A glutamine near the end of a helix offers both its side chain and its backbone as hydrogen-bonding partners on the target, a copper chaperone from Dyadobacter (the sequence may be a single domain of it). The binder is a 113-residue nanobody. All structures and effects described here come from computation, and none has been measured.

Target sequence: MNDNLLNQAFILVFRTSINRKKDVRLLMPMLNACPEIINWHVDITDIDNVLRIESTHPDCLSVIEKIKQAGYMCEELNY

Starting design: DVQLQASGGGSVQAGGSLRLSCVASQNIFNFFIMGWYRQVPGSQRERVALIGEGGSVYAGSVEGRFTISRDNAKNSIYLQMNNLKPEDSAVYYCRALGRRLYWGQGTQVTVSS

The two are predicted to dock like this:
């Protein structure tokens, strides 16, 4: 099986208020449980606290909503 | 459907303490995050404290005074509120974030100066 055809991914980038290691630890189990997320990373040292998601879908609306409902700002950066 | 029942609100003098409880109708292990929000009339609900497997977070205005905890055996979370101030007066709401998002009924906390 050709894994490249099955592993097509979308890169989604968000500006957030996730700015402390404990915020990342709180959100980690929820993000890890999302089946559409292949990989994710939050750069808490970045001025925008950028969340980068490698996803199987072109958007992550349900994940974004859960992040917002946990009280964090999360908005898509345009590319 | 999940039910979240909050209790423990009441009236207290400034400097006093209260402990809020929230009991879920399901095993709380099924929620990634649970916690407390509060609302004064005319404002949006604001985050007070959240707890999950990775730890707890607090609003800056309550850090050091409030402690969130969970008891999986009782399907409950708690908010211990110490050194209460008049600005802590609000309706407090329990929240659960799992596959779906749930709110509990509010419980009124009133702090007199």
């Amino acid at each position: 099986m050709n894994d490249n055809l099955l592993n097509q991914a979308f890169i989604l980038v968000f500006r957030t208020s996730i700015n402390r290691k404990k915020d990342v630890r709180l959100l980690m189990p929820m993000l890890n449980a999302c089946p559409e997320i292949i990989n994710w990373h939050v750069d808490i040292t970045d001025i925008d606290n950028v969340l980068r998601i490698e996803s199987t879908h072109p958007d992550c609306l349900s994940v974004i909503e859960k992040i917002k409902q946990a009280g964090y700002m999360c908005e898509e950066l345009n590319y | 459907d999940v039910q979240l029942q909050a209790s423990g609100g009441g009236s207290v003098q400034a400097g006093g303490s209260l402990r809020l409880s929230c009991v879920a109708s399901q095993n709380i292990f099924n929620f990634f995050i649970m916690g407390w929000y509060r609302q004064v009339p005319g404002s949006q609900r604001e985050r007070v404290a959240l707890i999950g497997e990775g730890g707890s977070v607090y609003a800056g205005s309550v850090e050091g005074r409030f402690t969130i905890s969970r008891d999986n055996a009782k399907n409950s979370i708690y908010l211990q509120m110490n050194n209460l101030k008049p600005e802590d007066s609000a309706v407090y709401y329990c929240r659960a974030l799992g596959r779906r998002l749930y709110w509990g009924q509010g419980t009124q906390v009133t702090v007199s100066s």

Numbering runs sequentially along each chain and follows no antibody scheme. The glutamine, Q69, is held by binder Y37 and R95, with L97 and L101 alongside. On a second target helix, L26 meets binder I33, L50 and V57, while P29 and M30 meet binder F32. Binder R47 hydrogen bonds to target Y72 and the backbone of A70. Every substitution is made in the binder and compared with the working design, the best so far.

## Trial 1: I33V and V57T

Together, I33V in CDR1 and V57T in CDR2 are predicted to diminish binding sharply. Both original side chains rest on target L26, and V57 also meets K22, but the variant has no reliable docked position. A shorter side chain and a new hydroxyl may weaken this nonpolar contact, though their effects cannot be separated here.

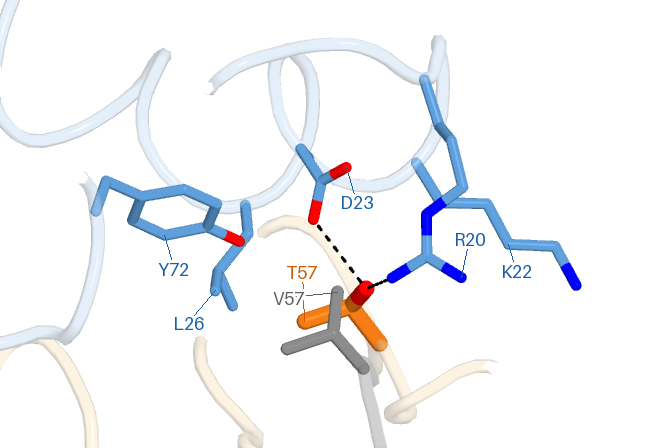
V57T near target K22, D23 and L26, with the old side chain in gray, the new one in orange and target residues in blue. In every panel, a dashed line is a polar contact in that particular model; a bond that most other predictions lack is treated as absent in the text.

## Trial 2: G98L

G98L in CDR3 is predicted to diminish binding greatly. The glycine only grazes target K66, and with leucine the complex cannot be modelled with confidence. The loop may need glycine's backbone freedom.

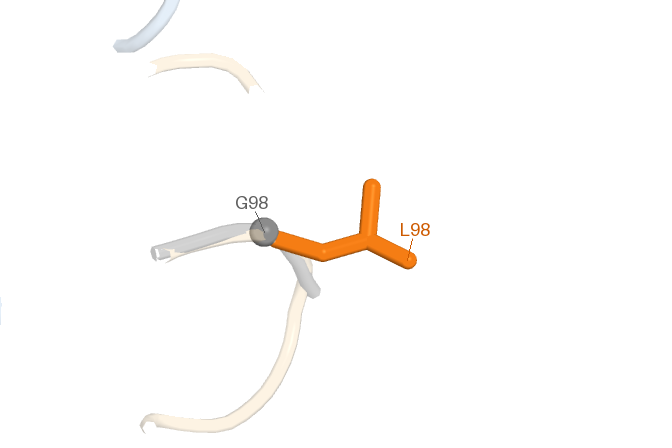
G98L, with no target residue close enough to be drawn.

## Trial 3: F32Y and V57A

Combining F32Y in CDR1 with V57A is predicted to diminish binding severely. F32 lies against target P29, M30 and A33, and V57 against K22 and L26; the variant finds no dependable placement. Both losing pairs so far replace V57, which casts suspicion on that change without isolating it.

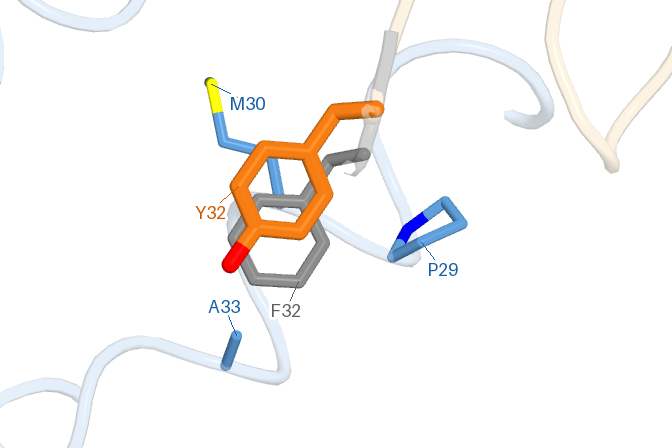
F32Y beside target P29, M30 and A33.

## Trial 4: I33V

I33V alone is predicted to leave binding about the same, and it is not kept. Valine still reaches target L26, while binder F32 exchanges target A33 for K66. The loss in trial 1 therefore probably comes from V57T or from the pairing.

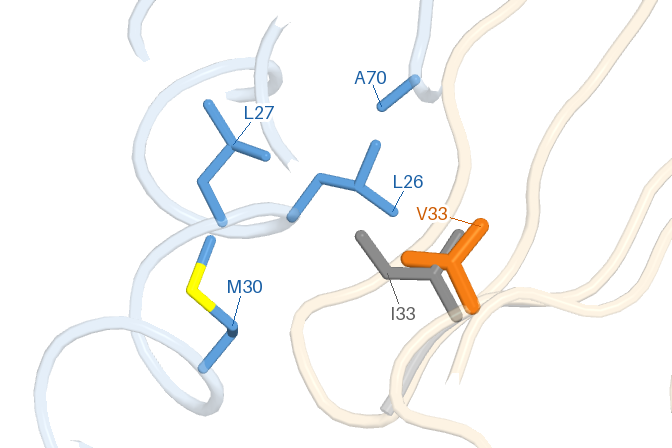
I33V among target L26, L27, M30 and A70.

## Trial 5: L101F

L101F in CDR3 is predicted to boost binding greatly, and it enters the working design. Leucine touches only target Q69, whereas phenylalanine spans K66 as well. Binder R95 loses its close packing with Q69 but keeps the hydrogen bond. A broad ring plausibly suits the exposed methylene groups of these long polar side chains.

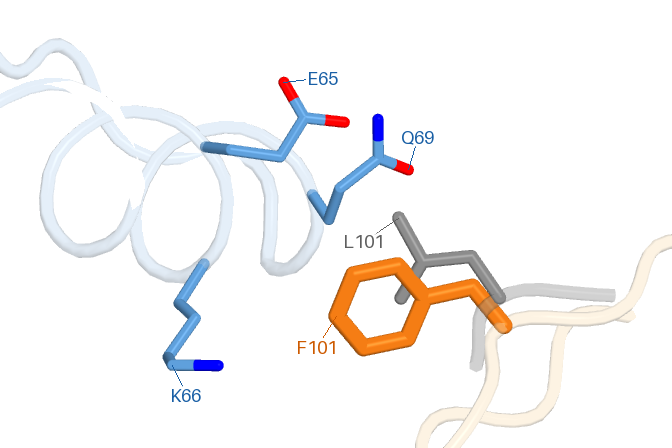
L101F next to target E65, K66 and Q69.

## Trial 6: F32Y

On its own, F32Y has little predicted effect on binding and is set aside. Tyrosine keeps the ring's contacts with target P29, M30 and A33, and binder I33 picks up M30. This points toward V57A in trial 3, although the working design has changed since then.

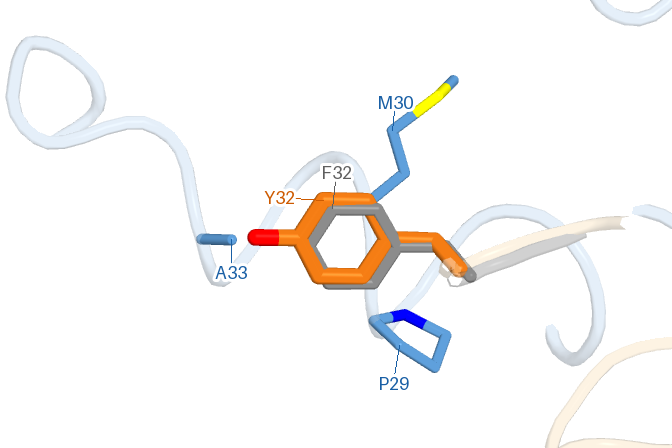
F32Y with target P29, M30 and A33.

## Trial 7: F101I

F101I is predicted to diminish binding. Isoleucine keeps target Q69 but gives up K66, consistent with a need for the ring's reach. Binder Y37 also loses its hydrogen bond to the Q69 backbone, and the bond from R95 moves from that residue's side chain to its backbone.

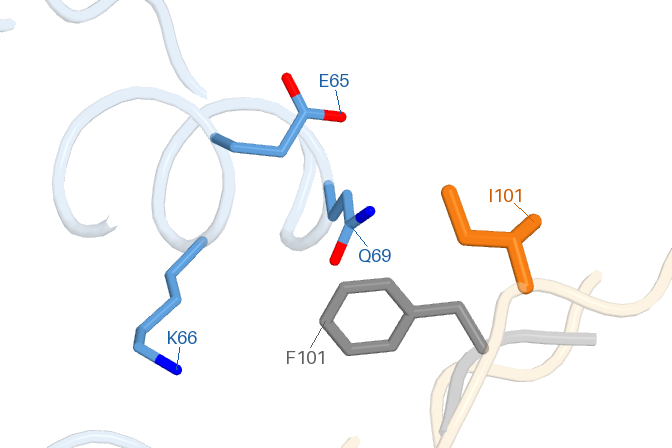
F101I facing target E65, K66 and Q69.

## Trial 8: Y58K

With Y58K in CDR2, the substitution is predicted to diminish binding steeply. The tyrosine makes only marginal contact with target R20, yet its replacement leaves the docking uncertain. The ring may support the binder's own structure, or lysine may be repelled by target R20 and K22.

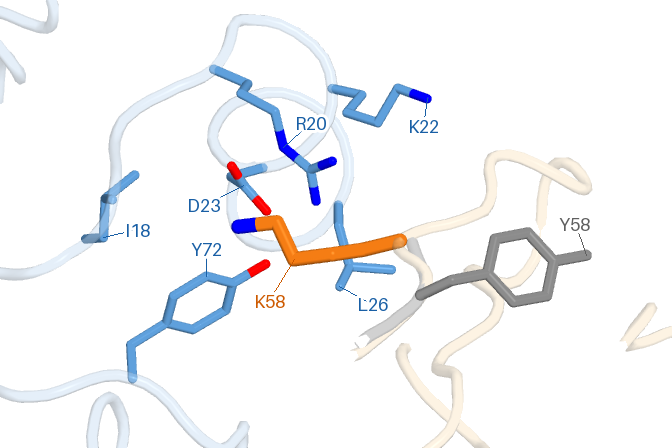
Y58K laid onto the earlier design's pose, near target R20, K22 and D23.

## Trial 9: G54L

G54L in CDR2 is predicted to boost binding and is carried forward. Glycine scarcely reaches target R25, but leucine lies against R25, M28 and P29, and binder I33 gains target M30. The new side chain appears to cover unused nonpolar surface, including the stem of the arginine.

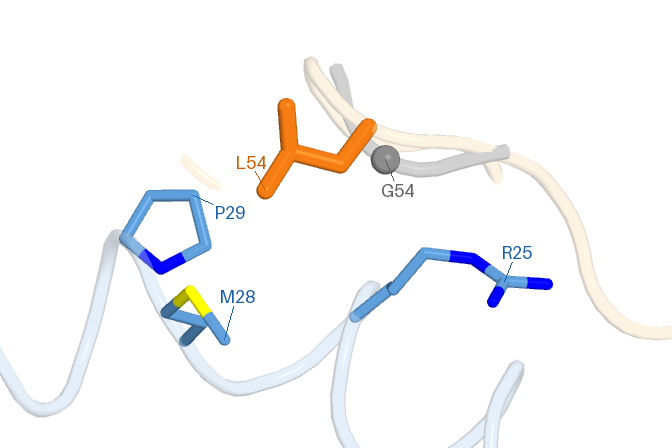
G54L against target R25, M28 and P29.

## Trial 10: F101D

F101D is predicted to diminish binding. In the current working design the ring covers target E65, K66 and Q69, whereas aspartate only brushes Q69 and forms no salt bridge with K66. A new backbone hydrogen bond from binder G98 to K66 does not compensate. Lost coverage is the likely cause, perhaps compounded by a negative charge near E65.

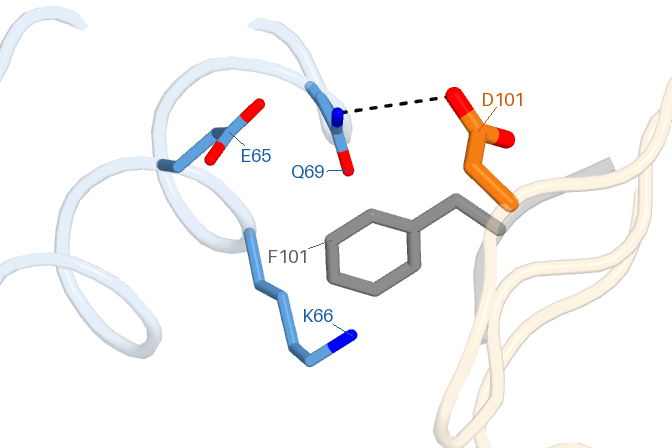
F101D near target E65, K66 and Q69.

## Trial 11: I33L and G55A

The pair I33L and G55A is predicted to boost binding, and both join the working design. L33 keeps target L26 but releases M30. In CDR2, A55 contacts target R25, where glycine only skimmed L26. Binder F32 shifts away from target P29 and A33 to meet K66. The added methyl at 55 may help, but neither substitution can be credited alone.

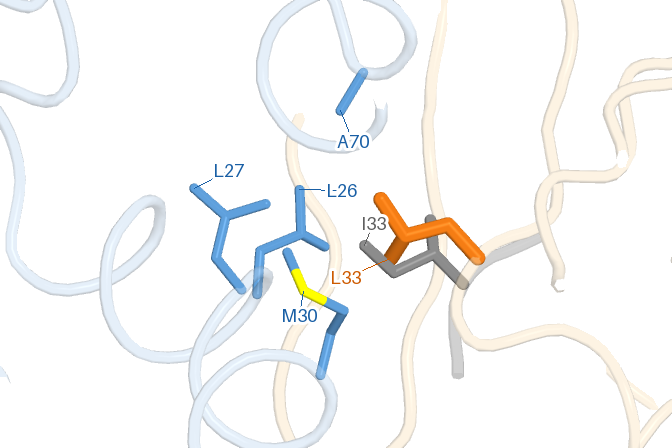
I33L among target L26, L27, M30 and A70.

## Trial 12: A55G and F101L

Reverting through A55G and F101L is predicted to diminish binding by a wide margin. Position 55 loses target R25, and position 101 retains only Q69. Trial 5 suggests that removing the ring contributes, but the share due to A55G is unknown.

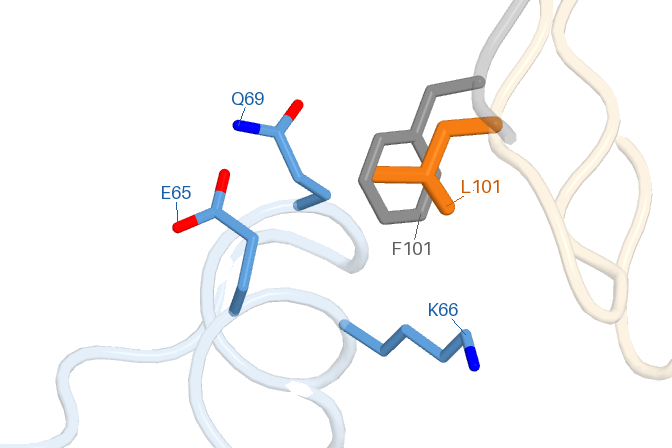
F101L beside target E65, K66 and Q69.

## Trial 13: G98S and F101W

Predicted binding is essentially unchanged by G98S with F101W, so the working design stands. Serine, like glycine, hardly meets target K66. Tryptophan covers K66, Q69 and A70 and hydrogen bonds to the K66 backbone, but leaves E65. Binder L97 loses target Q69 and A70, so gains and losses may cancel.

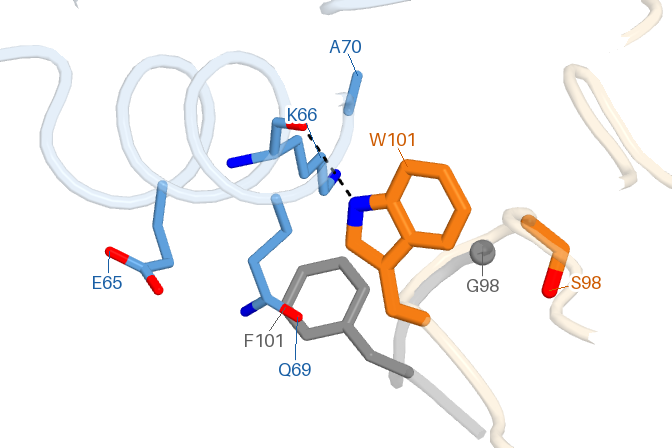
F101W and G98S with target E65, K66, Q69 and A70.

## Trial 14: G98S

G98S alone is predicted to diminish binding strongly. Its faint contact with target K66 persists, while binder F32 moves from K66 back to P29 and A33. The contacts do not explain a loss this large, though, as with G98L, loop geometry might. By inference, tryptophan offsets the cost of serine in trial 13.

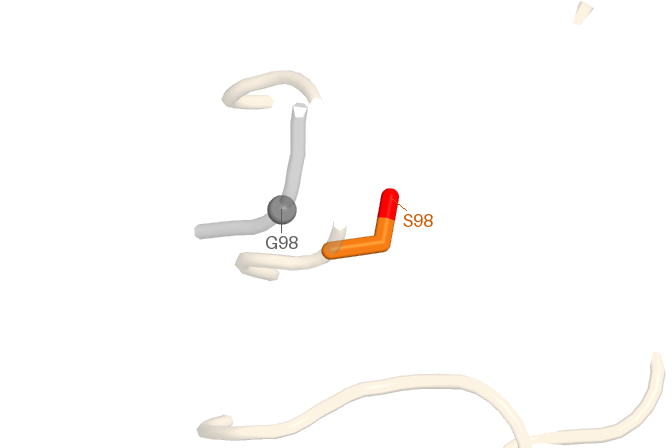
G98S, with no target residue near enough to be shown.

## Trial 15: F32I and L50F

F32I together with L50F in CDR2 is predicted to diminish binding substantially. I32 keeps target M30 but loses K66, and F50 meets the same L26 and A70 as leucine. Either the missing ring at 32 or the extra bulk at 50 could be responsible.

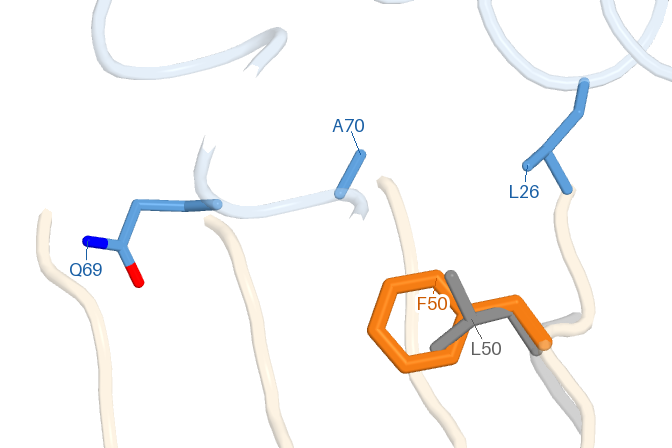
L50F by target L26, Q69 and A70.

## Trial 16: F32E and Y58W

The substitutions F32E and Y58W are predicted to diminish binding heavily. F32 had lain on target M30 and K66, with Y58 at the fringe of R20, but the variant yields no trustworthy complex. A carboxylate is a poor match for methionine, and tryptophan may not fit at 58; the trial cannot distinguish these explanations.

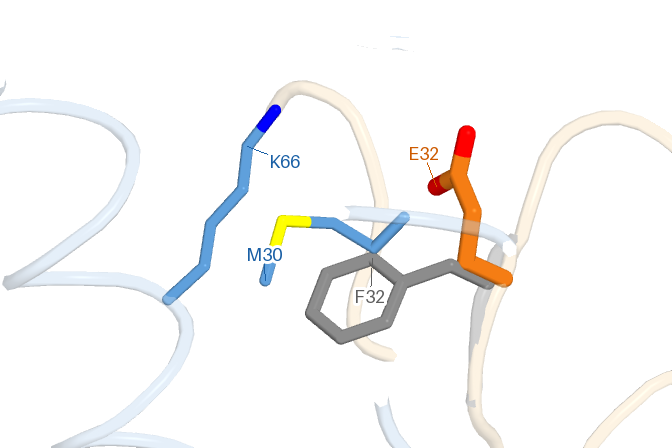
F32E laid onto the earlier design's pose, near target M30 and K66.

## Trial 17: L97Y

L97Y in CDR3 is predicted to diminish binding. Tyrosine retains leucine's contacts with target Q69 and A70 and adds a hydrogen bond to the Q69 backbone. Binder R95 also bonds to that backbone, and binder E63 gains a salt bridge with target R20. These gains leave the decline unexplained, and show that added polar contacts need not improve a design.

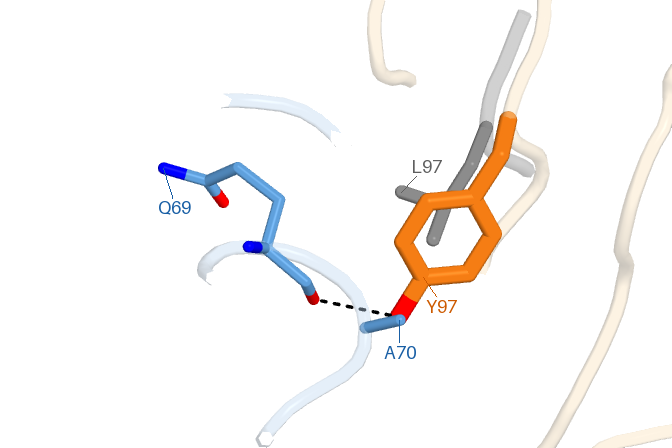
L97Y against target Q69 and A70.

## Trial 18: L50M

L50M is predicted to leave binding much as it is and is not adopted. Methionine holds target L26 but loses A70, which binder L33 takes up. The neighboring side chains seem able to share this nonpolar surface.

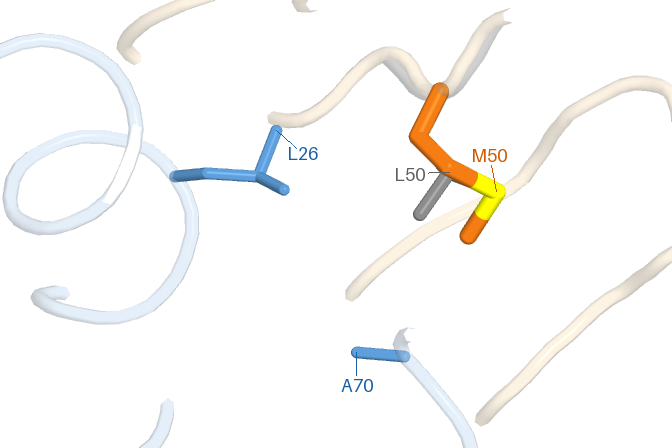
L50M near target L26 and A70.

## The resulting design

The best design overall is that of trial 11, carrying I33L, G54L, G55A and L101F. It has a confidently modelled interface and is predicted to bind far better than the starting design.

Final design: DVQLQASGGGSVQAGGSLRLSCVASQNIFNFFLMGWYRQVPGSQRERVALIGELASVYAGSVEGRFTISRDNAKNSIYLQMNNLKPEDSAVYYCRALGRRFYWGQGTQVTVSS

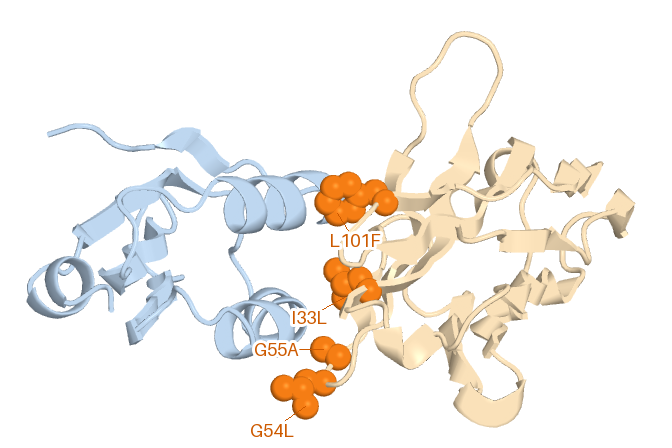
The whole final complex, with the target in pale blue, the binder in pale orange and side chains that differ from the start as orange spheres.

## What the target wants

The predictions favor broad, largely nonpolar coverage of both target helices. Over target E65, K66 and Q69, binder position 101 does best with an aromatic ring; leucine, isoleucine and aspartate fare worse. Target R25, M28 and P29 reward leucine at 54, and alanine at 55 is favored in company with L33. Target L26 suits aliphatic side chains at 33, 50 and 57, with some latitude at 33 and methionine tolerated at 50. Phenylalanine or tyrosine at 32 covers target M30.

Binder Y37, R47 and R95 supply hydrogen bonds to target Q69, A70 and Y72, although no trial replaces them. The predictions also favor keeping G98 and Y58, despite their slight contacts, and leucine over tyrosine at 97. Smaller or polar residues at 57, nonaromatic residues at 32 and phenylalanine at 50 are best treated with caution, since each appears only in losing pairs.